# Antibody substitutions against a charged helical site on a HEAT repeat protein

A surface that mixes acidic, basic and nonpolar side chains poses a chemical problem: a binder must cover the nonpolar groups while compensating the charges that it removes from water. Here the site lay on a HEAT repeat domain-containing protein, and the binder was an antibody Fv.

Target sequence: MHDGGDYRRLAERTSNPDVLRRLAIGEYPFVWHAIADNPAAPTDLLAALAGRRQQVWNDNRLLRLLAAHPALTGEALDGLVDLVGDRLREGDRPYAAVLELARRPELSAERLLPLGRQPGASARLRRGITRALAERPDR

Starting Fv: VH: QVQLVQSGAEVKKPGASVKVSCKASGYTFNTYSMHWVRQAPGQGLEWMGYIVPYAGYTKYNEKFKGKATMTSDTSASTAYMELSSLRSDDTAVYYCARYNEKTISGLDYWGQGTTVTVSS VL: DIVMTQSPSTLSASVGDRVTITCKASQSVSNKLAWYQQKPGKAPKLLISDASKLQSGVPSRFSGSGSGTEFTLTISSLQPDDFATYFCQQANRSTRTFGQGTKLEIK

Predicted starting complex, target first:
């Protein structure tokens, strides 16, 4: 008998991307979080997870893990910025994800600062974006 | 409709300073970043940096840190770039150019350029 | 810094020719590549953004392709108005770098 805890533990420890793809078919948010935190997760799977929704708290955590994942790069990373902007407009408050994006040296300040101007963005978030941009290495 | 109009040509002696202006119209100035690009006589284009007026954020090409200072006046819809301690190799045409958030890689509108000549 | 190298530096061509200009990056810039046209005494004009997105008002004979480190600007049938200098620019990080330019001359 397998339960969600067994699936989560497998998602945490496996280095096999095909196992991760199979686990992602399930509807357990904490399994999706484990996949998004796994270094072996391929970019296309990470991009697919970004669209998953159940409950705002779990969705925001998933977005934070994806924003911090080193394999989420290129157009997939740009897509995540757009998606996070949409979630701010909808009132979901994915603030931790915004701050993780602001730490990514691949993303310009011009791309990130507009997230602080979305409806639902707080003054605290805007200051956090500015601080994160100031703390990253100058490239 | 979008228009960037720069201040006129300047002739300066070595050691002087110059402040170039870029007045914007046809869009909401405070919501876009403004870039500065130079072109020495007969040479290519060289990116200098940008300002994001609504955030008070500036980013400089390392080559121009300490040489260029970028500022803005939102009430006048105007961006400025000041060059200090001018030398003859600062002789160039200086352009302002707008970043359009809908074109992630491109600068879509450019000012007409301001010629700065530094000669003894 | 990401170095952008264009080839050729100068290109001679006739009206009606198909012309290609190449831009190479010293490291990947994803699709964050723009192309500009500049005529003498004028400001640059944006032609293409994000490697392949044609700007409004730019003739459809212009096209861009590529990703990562190699990019191409193509003019499918050269017109008299196309004789100019062309620059690529990367914008992958918070800084931007231009290529050295390609002068397209009448043959």
């Amino acid at each position: 008998m397998h339960d969600g805890g067994d699936y989560r533990r497998l998602a945490e420890r496996t280095s096999n991307p095909d196992v991760l793809r199979r686990l992602a078919i399930g509807e357990y948010p904490f399994v999706w979080h484990a996949i998004a935190d796994n270094p072996a997760a391929p970019t296309d799977l990470l991009a697919a997870l970004a669209g998953r929704r159940q409950q705002v708290w779990n969705d925001n955590r998933l977005l934070r893990l994806l924003a911090a994942h080193p394999a989420l790069t290129g157009e997939a990373l740009d897509g995540l910025v757009d998606l996070v902007g949409d979630r701010l407009r909808e009132g979901d408050r994915p603030y931790a994800a915004v701050l993780e994006l602001a730490r990514r040296p691949e993303l310009s300040a011009e791309r990130l600062l507009p997230l602080g101007r979305q409806p639902g963005a707080s003054a605290r978030l805007r200051r956090g974006i500015t601080r994160a941009l100031a703390e990253r290495p100058d490239r | 409709q979008v228009q960037l109009v720069q201040s006129g040509a300047e002739v300066k002696k070595p050691g002087a300073s110059v402040k170039v202006s870029c007045k914007a119209s046809g869009y909401t100035f405070n919501t876009y970043s403004m870039h500065w690009v130079r072109q020495a006589p007969g040479q290519g284009l060289e990116w200098m940096g940008y300002i994001v007026p609504y955030a008070g954020y500036t980013k400089y090409n390392e080559k121009f840190k300490g040489k260029a200072t970028m500022t803005s006046d939102t009430s006048a819809s105007t961006a400025y770039m000041e060059l200090s301690s001018l030398r003859s190799d600062d002789t160039a045409v200086y352009y302002c150019a707008r970043y359009n958030e809908k074109t992630i890689s491109g600068l879509d509108y450019w000012g007409q350029g301001t010629t700065v000549t530094v000669s003894s | 810094d990401i170095v952008m190298t264009q080839s050729p530096s100068t290109l001679s061509a006739s009206v009606g020719d198909r012309v290609t200009i190449t831009c190479k990056a010293s490291q990947s810039v994803s699709n964050k590549l723009a192309w500009y046209q500049q005529k003498p005494g004028k400001a640059p004009k944006l032609l293409i953004s994000d490697a392949s997105k044609l700007q409004s008002g730019v003739p459809s004979r212009f096209s861009g392709s590529g990703s990562g480190t190699e990019f191409t600007l193509t003019i499918s049938s050269l017109q008299p108005d196309d004789f100019a200098t062309y620059f690529c620019q990367q914008a992958n990080r918070s800084t931007r770098t231009f290529g050295q330019g390609t002068k397209l001359e009448i043959k």

Numbering is sequential along each chain and follows no antibody scheme. All structures and outcomes were computed, so the rankings describe predicted interface quality without experimental support. Each design was made from, and compared with, the best one so far, called the baseline.

## The light-chain loops and neighboring CDR-H3

Design 1 carried light-chain N31S + K32Y + S94D. Originally, N31 hydrogen-bonded to target E75, K32 formed a salt bridge with target D78, and S94 grazed target S108. The combination ranked better and became the baseline. S31 made little contact with target E75, Y32 packed against and hydrogen-bonded to target D78, and D94 rested on target S108. Heavy-chain E101 also reached target P114. This comparison could not assign the gain to any one substitution.

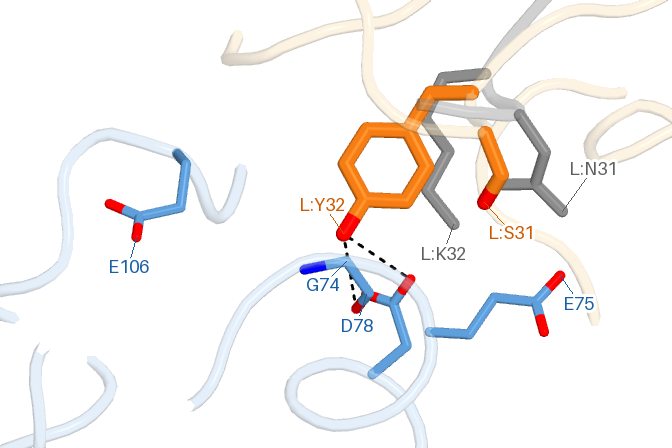
Light-chain K32Y and N31S are shown near target E75, D78 and E106, with old side chains gray, new ones orange and target residues blue. The close-ups each come from a single predicted structure, whose polar contacts are dashed; the text counts only contacts that most of the models share.

Design 2 introduced heavy-chain Y99F, removing the hydroxyl from a ring that lay against target E110. It was predicted to bind more weakly. F99 kept that contact, while heavy-chain H35 lost its packing on the same glutamate and light-chain D94 gained a hydrogen bond to the target A109 backbone. A wholly nonpolar ring may have been less suited to these charged surroundings.

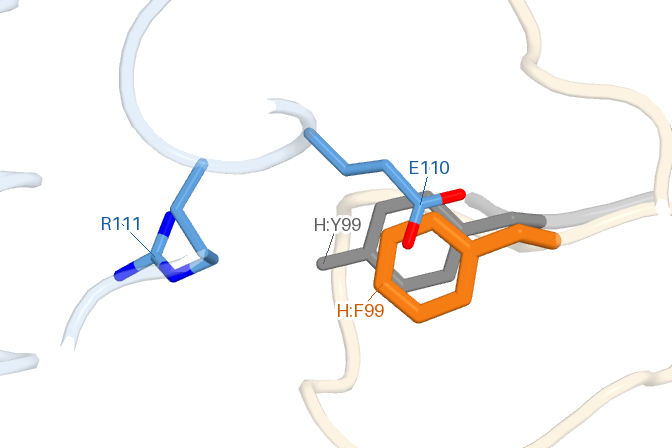
Heavy-chain Y99F is shown beside target E110 and R111.

Design 3, light-chain Y32K, restored lysine in place of the tyrosine bonded to target D78. The substitution was computed to be favorable and joined light-chain S31 and D94 in the baseline. K32 formed a salt bridge with target D78 and a hydrogen bond to the target E106 backbone, suggesting that a positive charge suited this acidic patch. The changes at heavy-chain H35 and light-chain D94 seen in design 2 recurred, so they alone explained neither outcome.

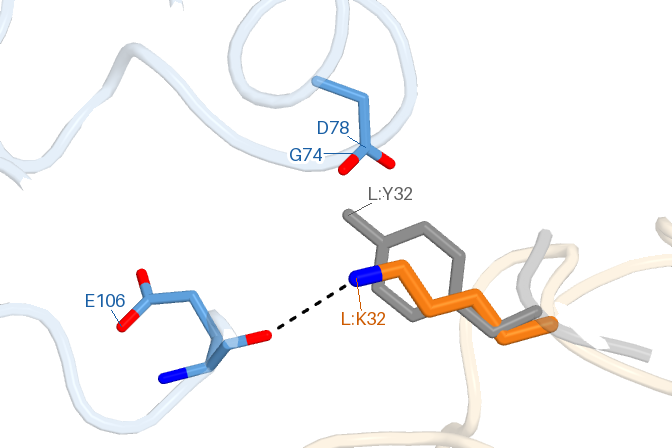
Light-chain Y32K is shown with target G74, D78 and E106.

## CDR-L3 and nearby heavy-chain contacts

Design 4 combined heavy-chain A55F + I104G with light-chain D94S. A55 had touched target L113, I104 had lain against target D78 and R111, and D94 had contacted target S108 and the A109 backbone. The design ranked far worse, and no reliable binding pose emerged. Crowding by phenylalanine, lost isoleucine packing and removal of the aspartate were all plausible causes, but they could not be separated.

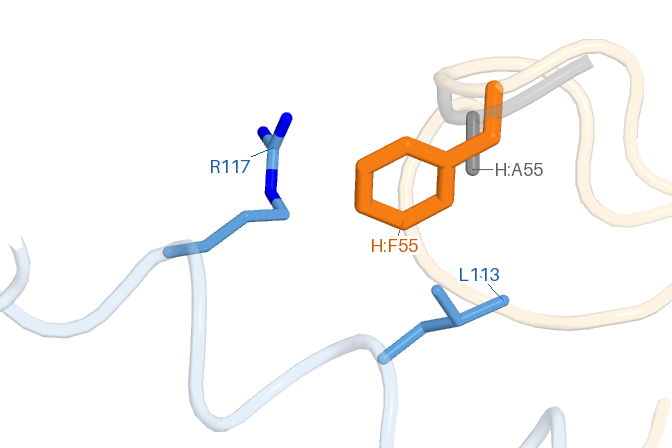
Heavy-chain A55F is shown near target L113 and R117, with the variant laid onto the earlier design's pose.

Design 5 made the single substitution light-chain D94W, replacing the aspartate that packed against target S108 and hydrogen-bonded to the target A109 backbone. Predicted binding was much weaker, and the Fv could not be placed with confidence. The indole may have been too large, and it could not accept a backbone hydrogen bond as a carboxylate does.

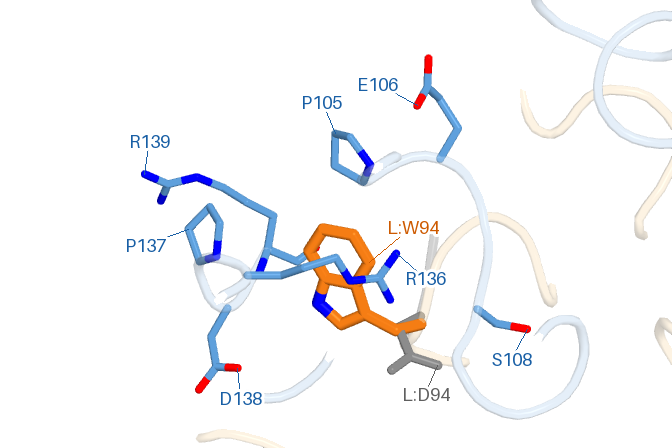
Light-chain D94W is shown among target P105, S108, R136 and R139.

In design 6, light-chain D94I put a branched hydrocarbon where the aspartate had met target S108 and A109. This was computed to be strongly unfavorable, again with an uncertain pose. Because isoleucine is much smaller than tryptophan, lost polarity probably mattered in addition to bulk.

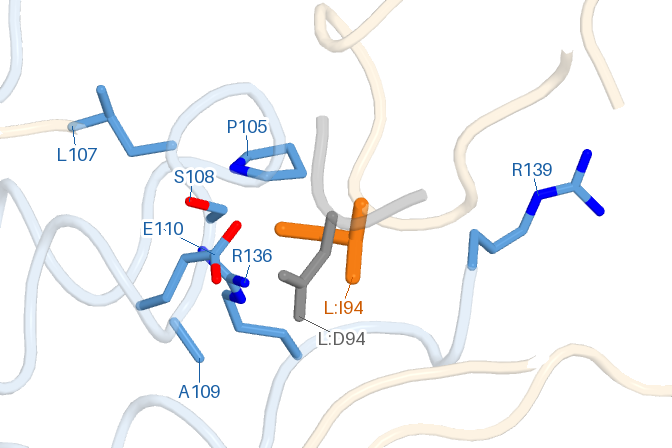
Light-chain D94I is shown near target S108, A109 and R136, with the variant laid onto the earlier design's pose.

Design 7, light-chain D94Q, exchanged the same aspartate beside target S108 and A109 for a longer, neutral amide. It ranked far worse. Q94 formed hydrogen bonds to target R136 and the backbones of target P105 and L107, but these evidently did not compensate. Together, the variants suggested a preference for a short, negatively charged side chain, and D94 was retained.

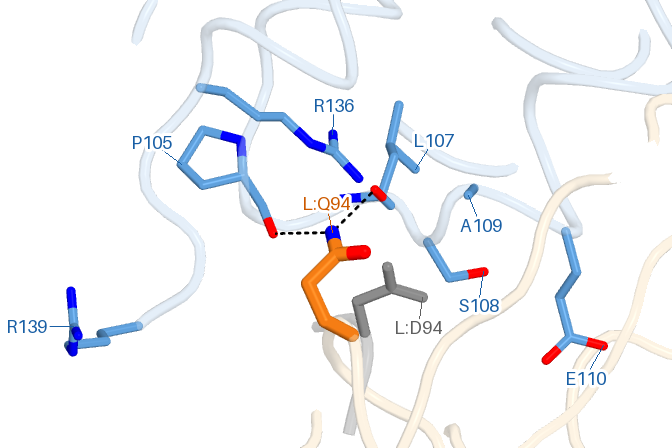
Light-chain D94Q is shown with target P105, L107, S108, A109 and R136.

## CDR-H1 and CDR-H2

Design 8 introduced heavy-chain S33A, deleting a hydroxyl that hydrogen-bonded to target E110. It was predicted to bind much more tightly and became the baseline. A33 packed against the glutamate, heavy-chain T31 gained a hydrogen bond to target R117, and heavy-chain Y54 reached target R126. The serine's bond may not have repaid the cost of burying its hydroxyl, whereas a methyl group may have let the neighboring loops settle more closely.

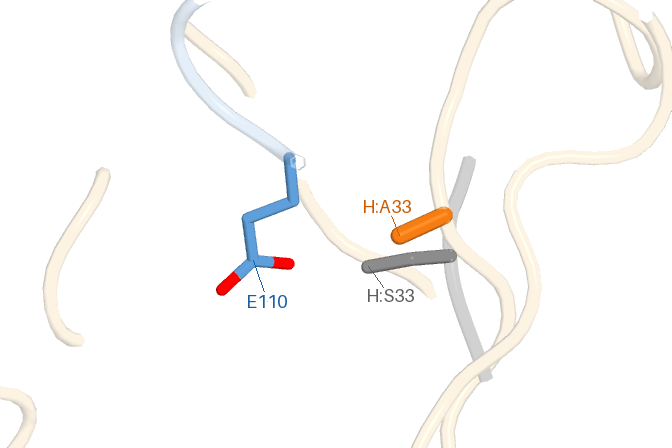
Heavy-chain S33A is shown against target E110.

Design 9 carried heavy-chain T31D. The threonine had touched target P114 and R117 and hydrogen-bonded to the latter. The design ranked worse. D31 formed a salt bridge with the arginine but no longer packed against the proline. The added charge pair was probably worth less than the threonine's combination of nonpolar contact and hydrogen bonding.

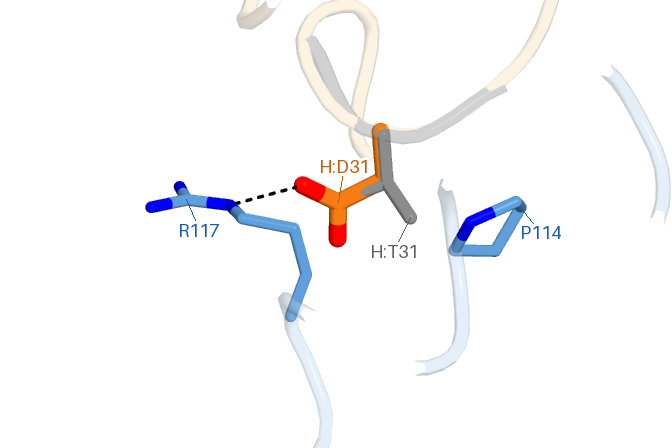
Heavy-chain T31D is shown beside target P114 and R117.

In design 10, heavy-chain H35R replaced a histidine that hydrogen-bonded to target E110. The substitution was computed to be highly unfavorable. Despite its complementary charge, R35 found no stable partner on the target, and the pose shifted. New contacts appeared, including a salt bridge from light-chain D94 to target R136, but heavy-chain T31 lost target P114 and R117. Arginine was probably too long for the histidine's space.

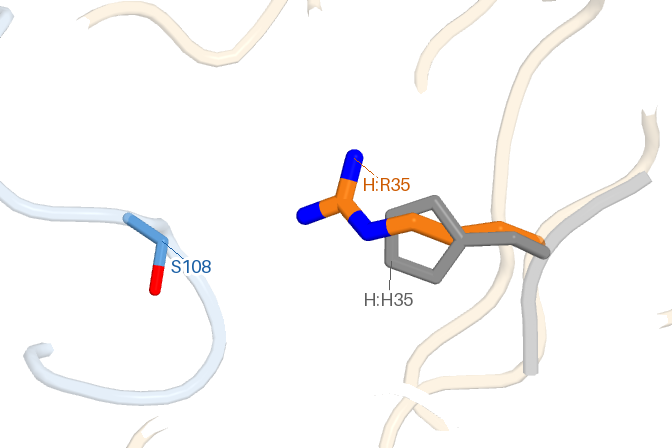
Heavy-chain H35R is shown near target S108, with the old binder laid onto the new pose.

Design 11, heavy-chain Y57R, changed a tyrosine that covered target A109, L113 and L133. It was predicted to bind far more weakly and yielded no dependable pose. The likely cost was exchanging an aromatic ring for a flexible, charged group over a nonpolar patch.

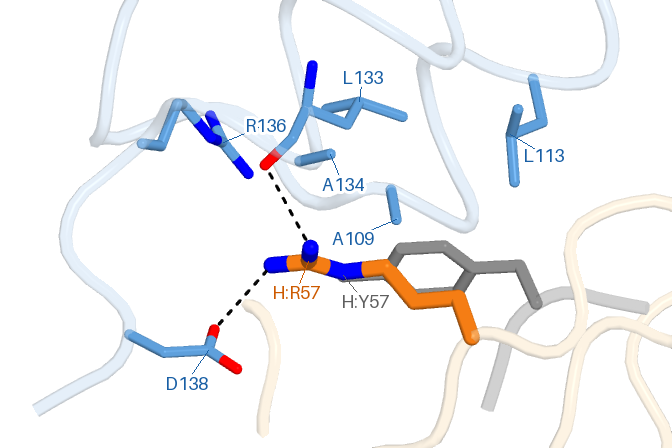
Heavy-chain Y57R is shown with target A109, L113 and L133.

## The central glutamate and its flanks

Design 12 introduced heavy-chain Y99R where the tyrosine lay against target E110. It ranked about the same, and the baseline was kept. R99 formed a salt bridge with that glutamate but also approached the positive charge of target R111, so attraction and repulsion may have cancelled. Heavy-chain I104 gained contact with target D78, while heavy-chain V52 lost contact with target E110. Alongside Y99F, the result suggested that a polar tip was useful here.

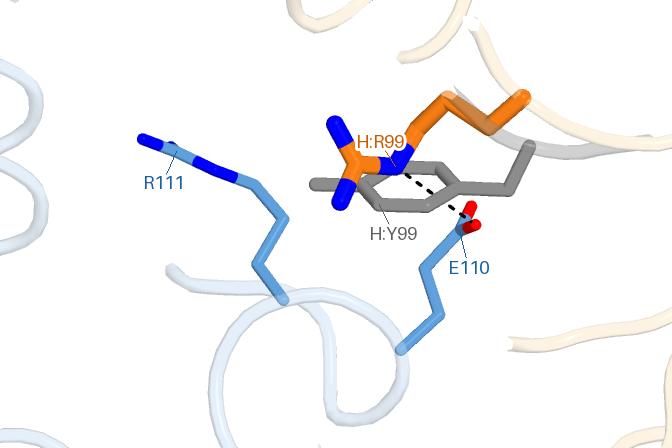
Heavy-chain Y99R is shown beside target E110 and R111.

Design 13 carried heavy-chain Y50K. The tyrosine had packed against target E110 and hydrogen-bonded to its backbone. Predicted binding weakened. K50 still touched the glutamate and formed a salt bridge with it, but the backbone bond disappeared, as did the contacts of heavy-chain T31 with target P114 and R117. The light chain gained contacts with target P105, E106 and D138, apparently too little to offset these losses.

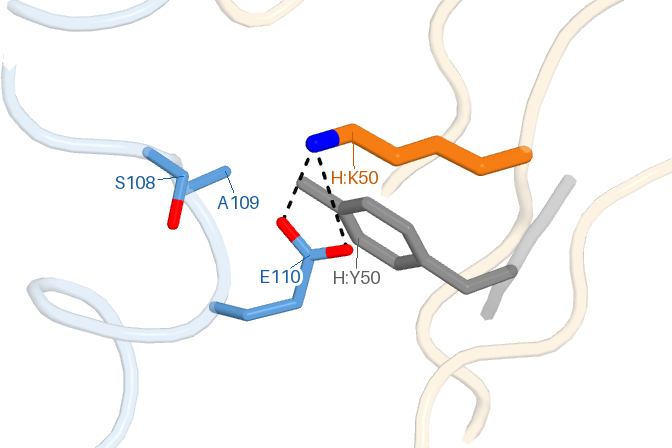
Heavy-chain Y50K is shown with target S108, A109 and E110.

Design 14 combined heavy-chain T31D + T103I with light-chain K32Y. T31 had contacted target P114 and R117, T103 had no persistent partner, and K32 had paired with target D78. The combination ranked far worse. D31 formed a salt bridge with target R117, I103 remained unengaged, and Y32 only packed against target D78. Heavy-chain Y32 and Y54 lost target P114 and R126, respectively. Designs 9 and 3 had disfavored two of these residues individually, so their costs may have accumulated, while the effect of T103I remained unknown.

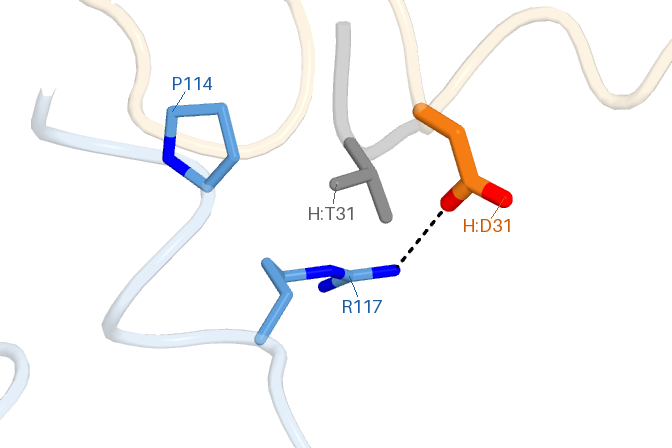
Heavy-chain T31D is shown with target P114 and R117.

In design 15, light-chain R96K changed the cation in a salt bridge with target E110. The substitution was computed to be strongly unfavorable. K96 preserved the bridge, and light-chain D94 gained one with target R136, yet heavy-chain T31 lost its hold on target P114 and R117. Charge alone therefore seemed insufficient, and arginine's reach and flat guanidinium group may have helped to orient the Fv.

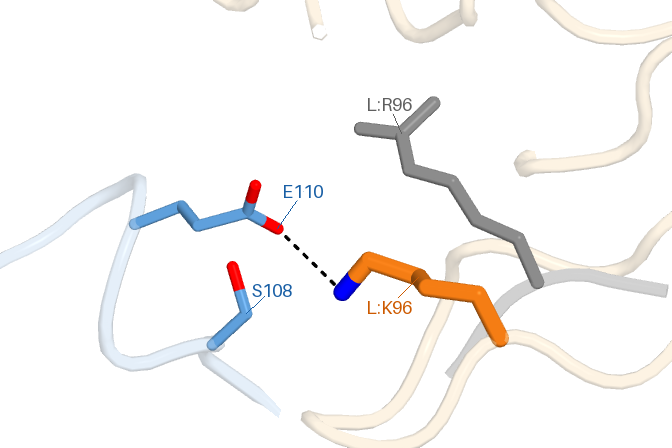
Light-chain R96K is shown near target S108 and E110.

Design 16, heavy-chain Y50G, removed the side chain that lay against target E110 and bonded to its backbone. It ranked worse. G50 made no lasting target contact, heavy-chain T31 lost its hydrogen bond to target R117, and heavy-chain Y54 parted from target R126. As with Y50K, the result suggested that the tyrosine supported contacts beyond its own.

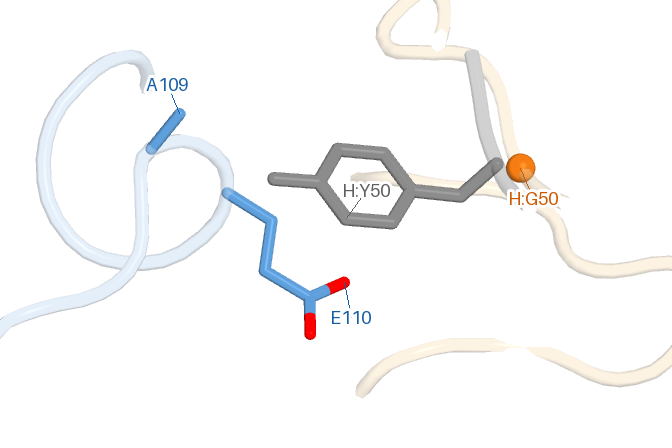
Heavy-chain Y50G is shown beside target A109 and E110.

Design 17 introduced heavy-chain A33T where the alanine's methyl group met target E110. It was predicted to bind much more weakly. T33 still packed against the glutamate, and heavy-chain I104 gained contact with target D78, but heavy-chain T31 lost target P114 and R117. Since serine and threonine both ranked far below alanine, this position probably had little tolerance for a hydroxyl or added volume.

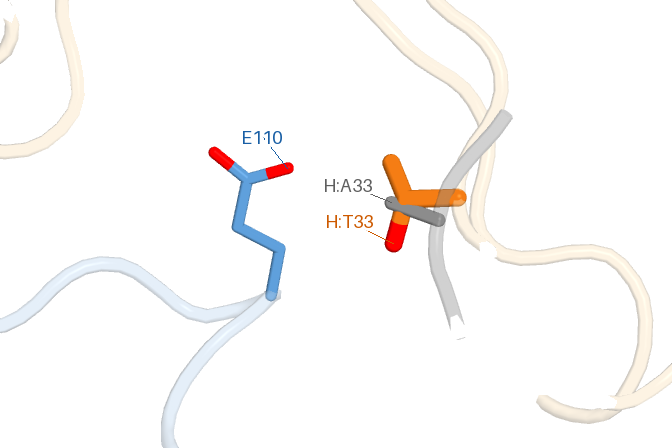
Heavy-chain A33T is shown against target E110.

## The whole interface

The best design overall was design 8, which carried heavy-chain S33A and light-chain N31S + S94D. It ranked far better than the starting Fv, and its interface was predicted with confidence.

Final Fv: VH: QVQLVQSGAEVKKPGASVKVSCKASGYTFNTYAMHWVRQAPGQGLEWMGYIVPYAGYTKYNEKFKGKATMTSDTSASTAYMELSSLRSDDTAVYYCARYNEKTISGLDYWGQGTTVTVSS VL: DIVMTQSPSTLSASVGDRVTITCKASQSVSSKLAWYQQKPGKAPKLLISDASKLQSGVPSRFSGSGSGTEFTLTISSLQPDDFATYFCQQANRDTRTFGQGTKLEIK

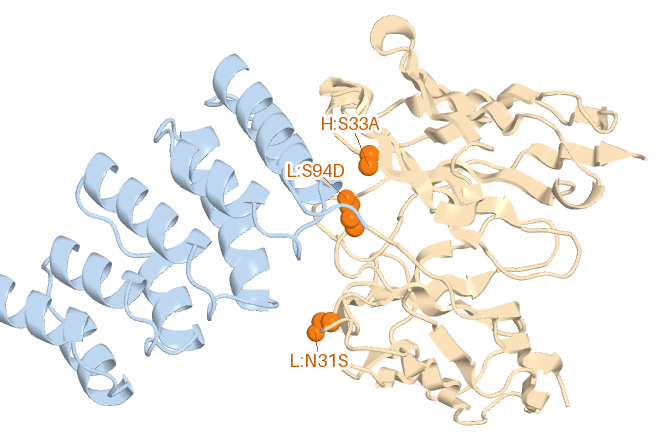
The final complex is shown with the target pale blue, the binder pale orange and the side chains that differ from the start as orange spheres.

The predictions favored a closely fitted enclosure around target E110. This comprised a small nonpolar residue at heavy-chain 33, histidine at heavy-chain 35, tyrosine at heavy-chain 50, a polar-tipped side chain at heavy-chain 99 and arginine at light-chain 96. On one flank, they favored aromatic heavy-chain Y57 over target A109, L113 and L133, with heavy-chain T31 against target P114 and R117. On the other, they favored lysine at light-chain 32, facing target D78, and aspartate at light-chain 94, beside target S108. Light-chain S31 hydrogen-bonded to target E75 in the final model, but its contribution was never isolated.

The predictions disfavored enlarging heavy-chain 33 or 35, placing a charge over the nonpolar patch, and replacing light-chain D94 with larger neutral residues. None of the substitutions that added a heavy-chain salt bridge improved the ranking, so an opposite charge on the target was not sufficient reason to replace a side chain that already fitted.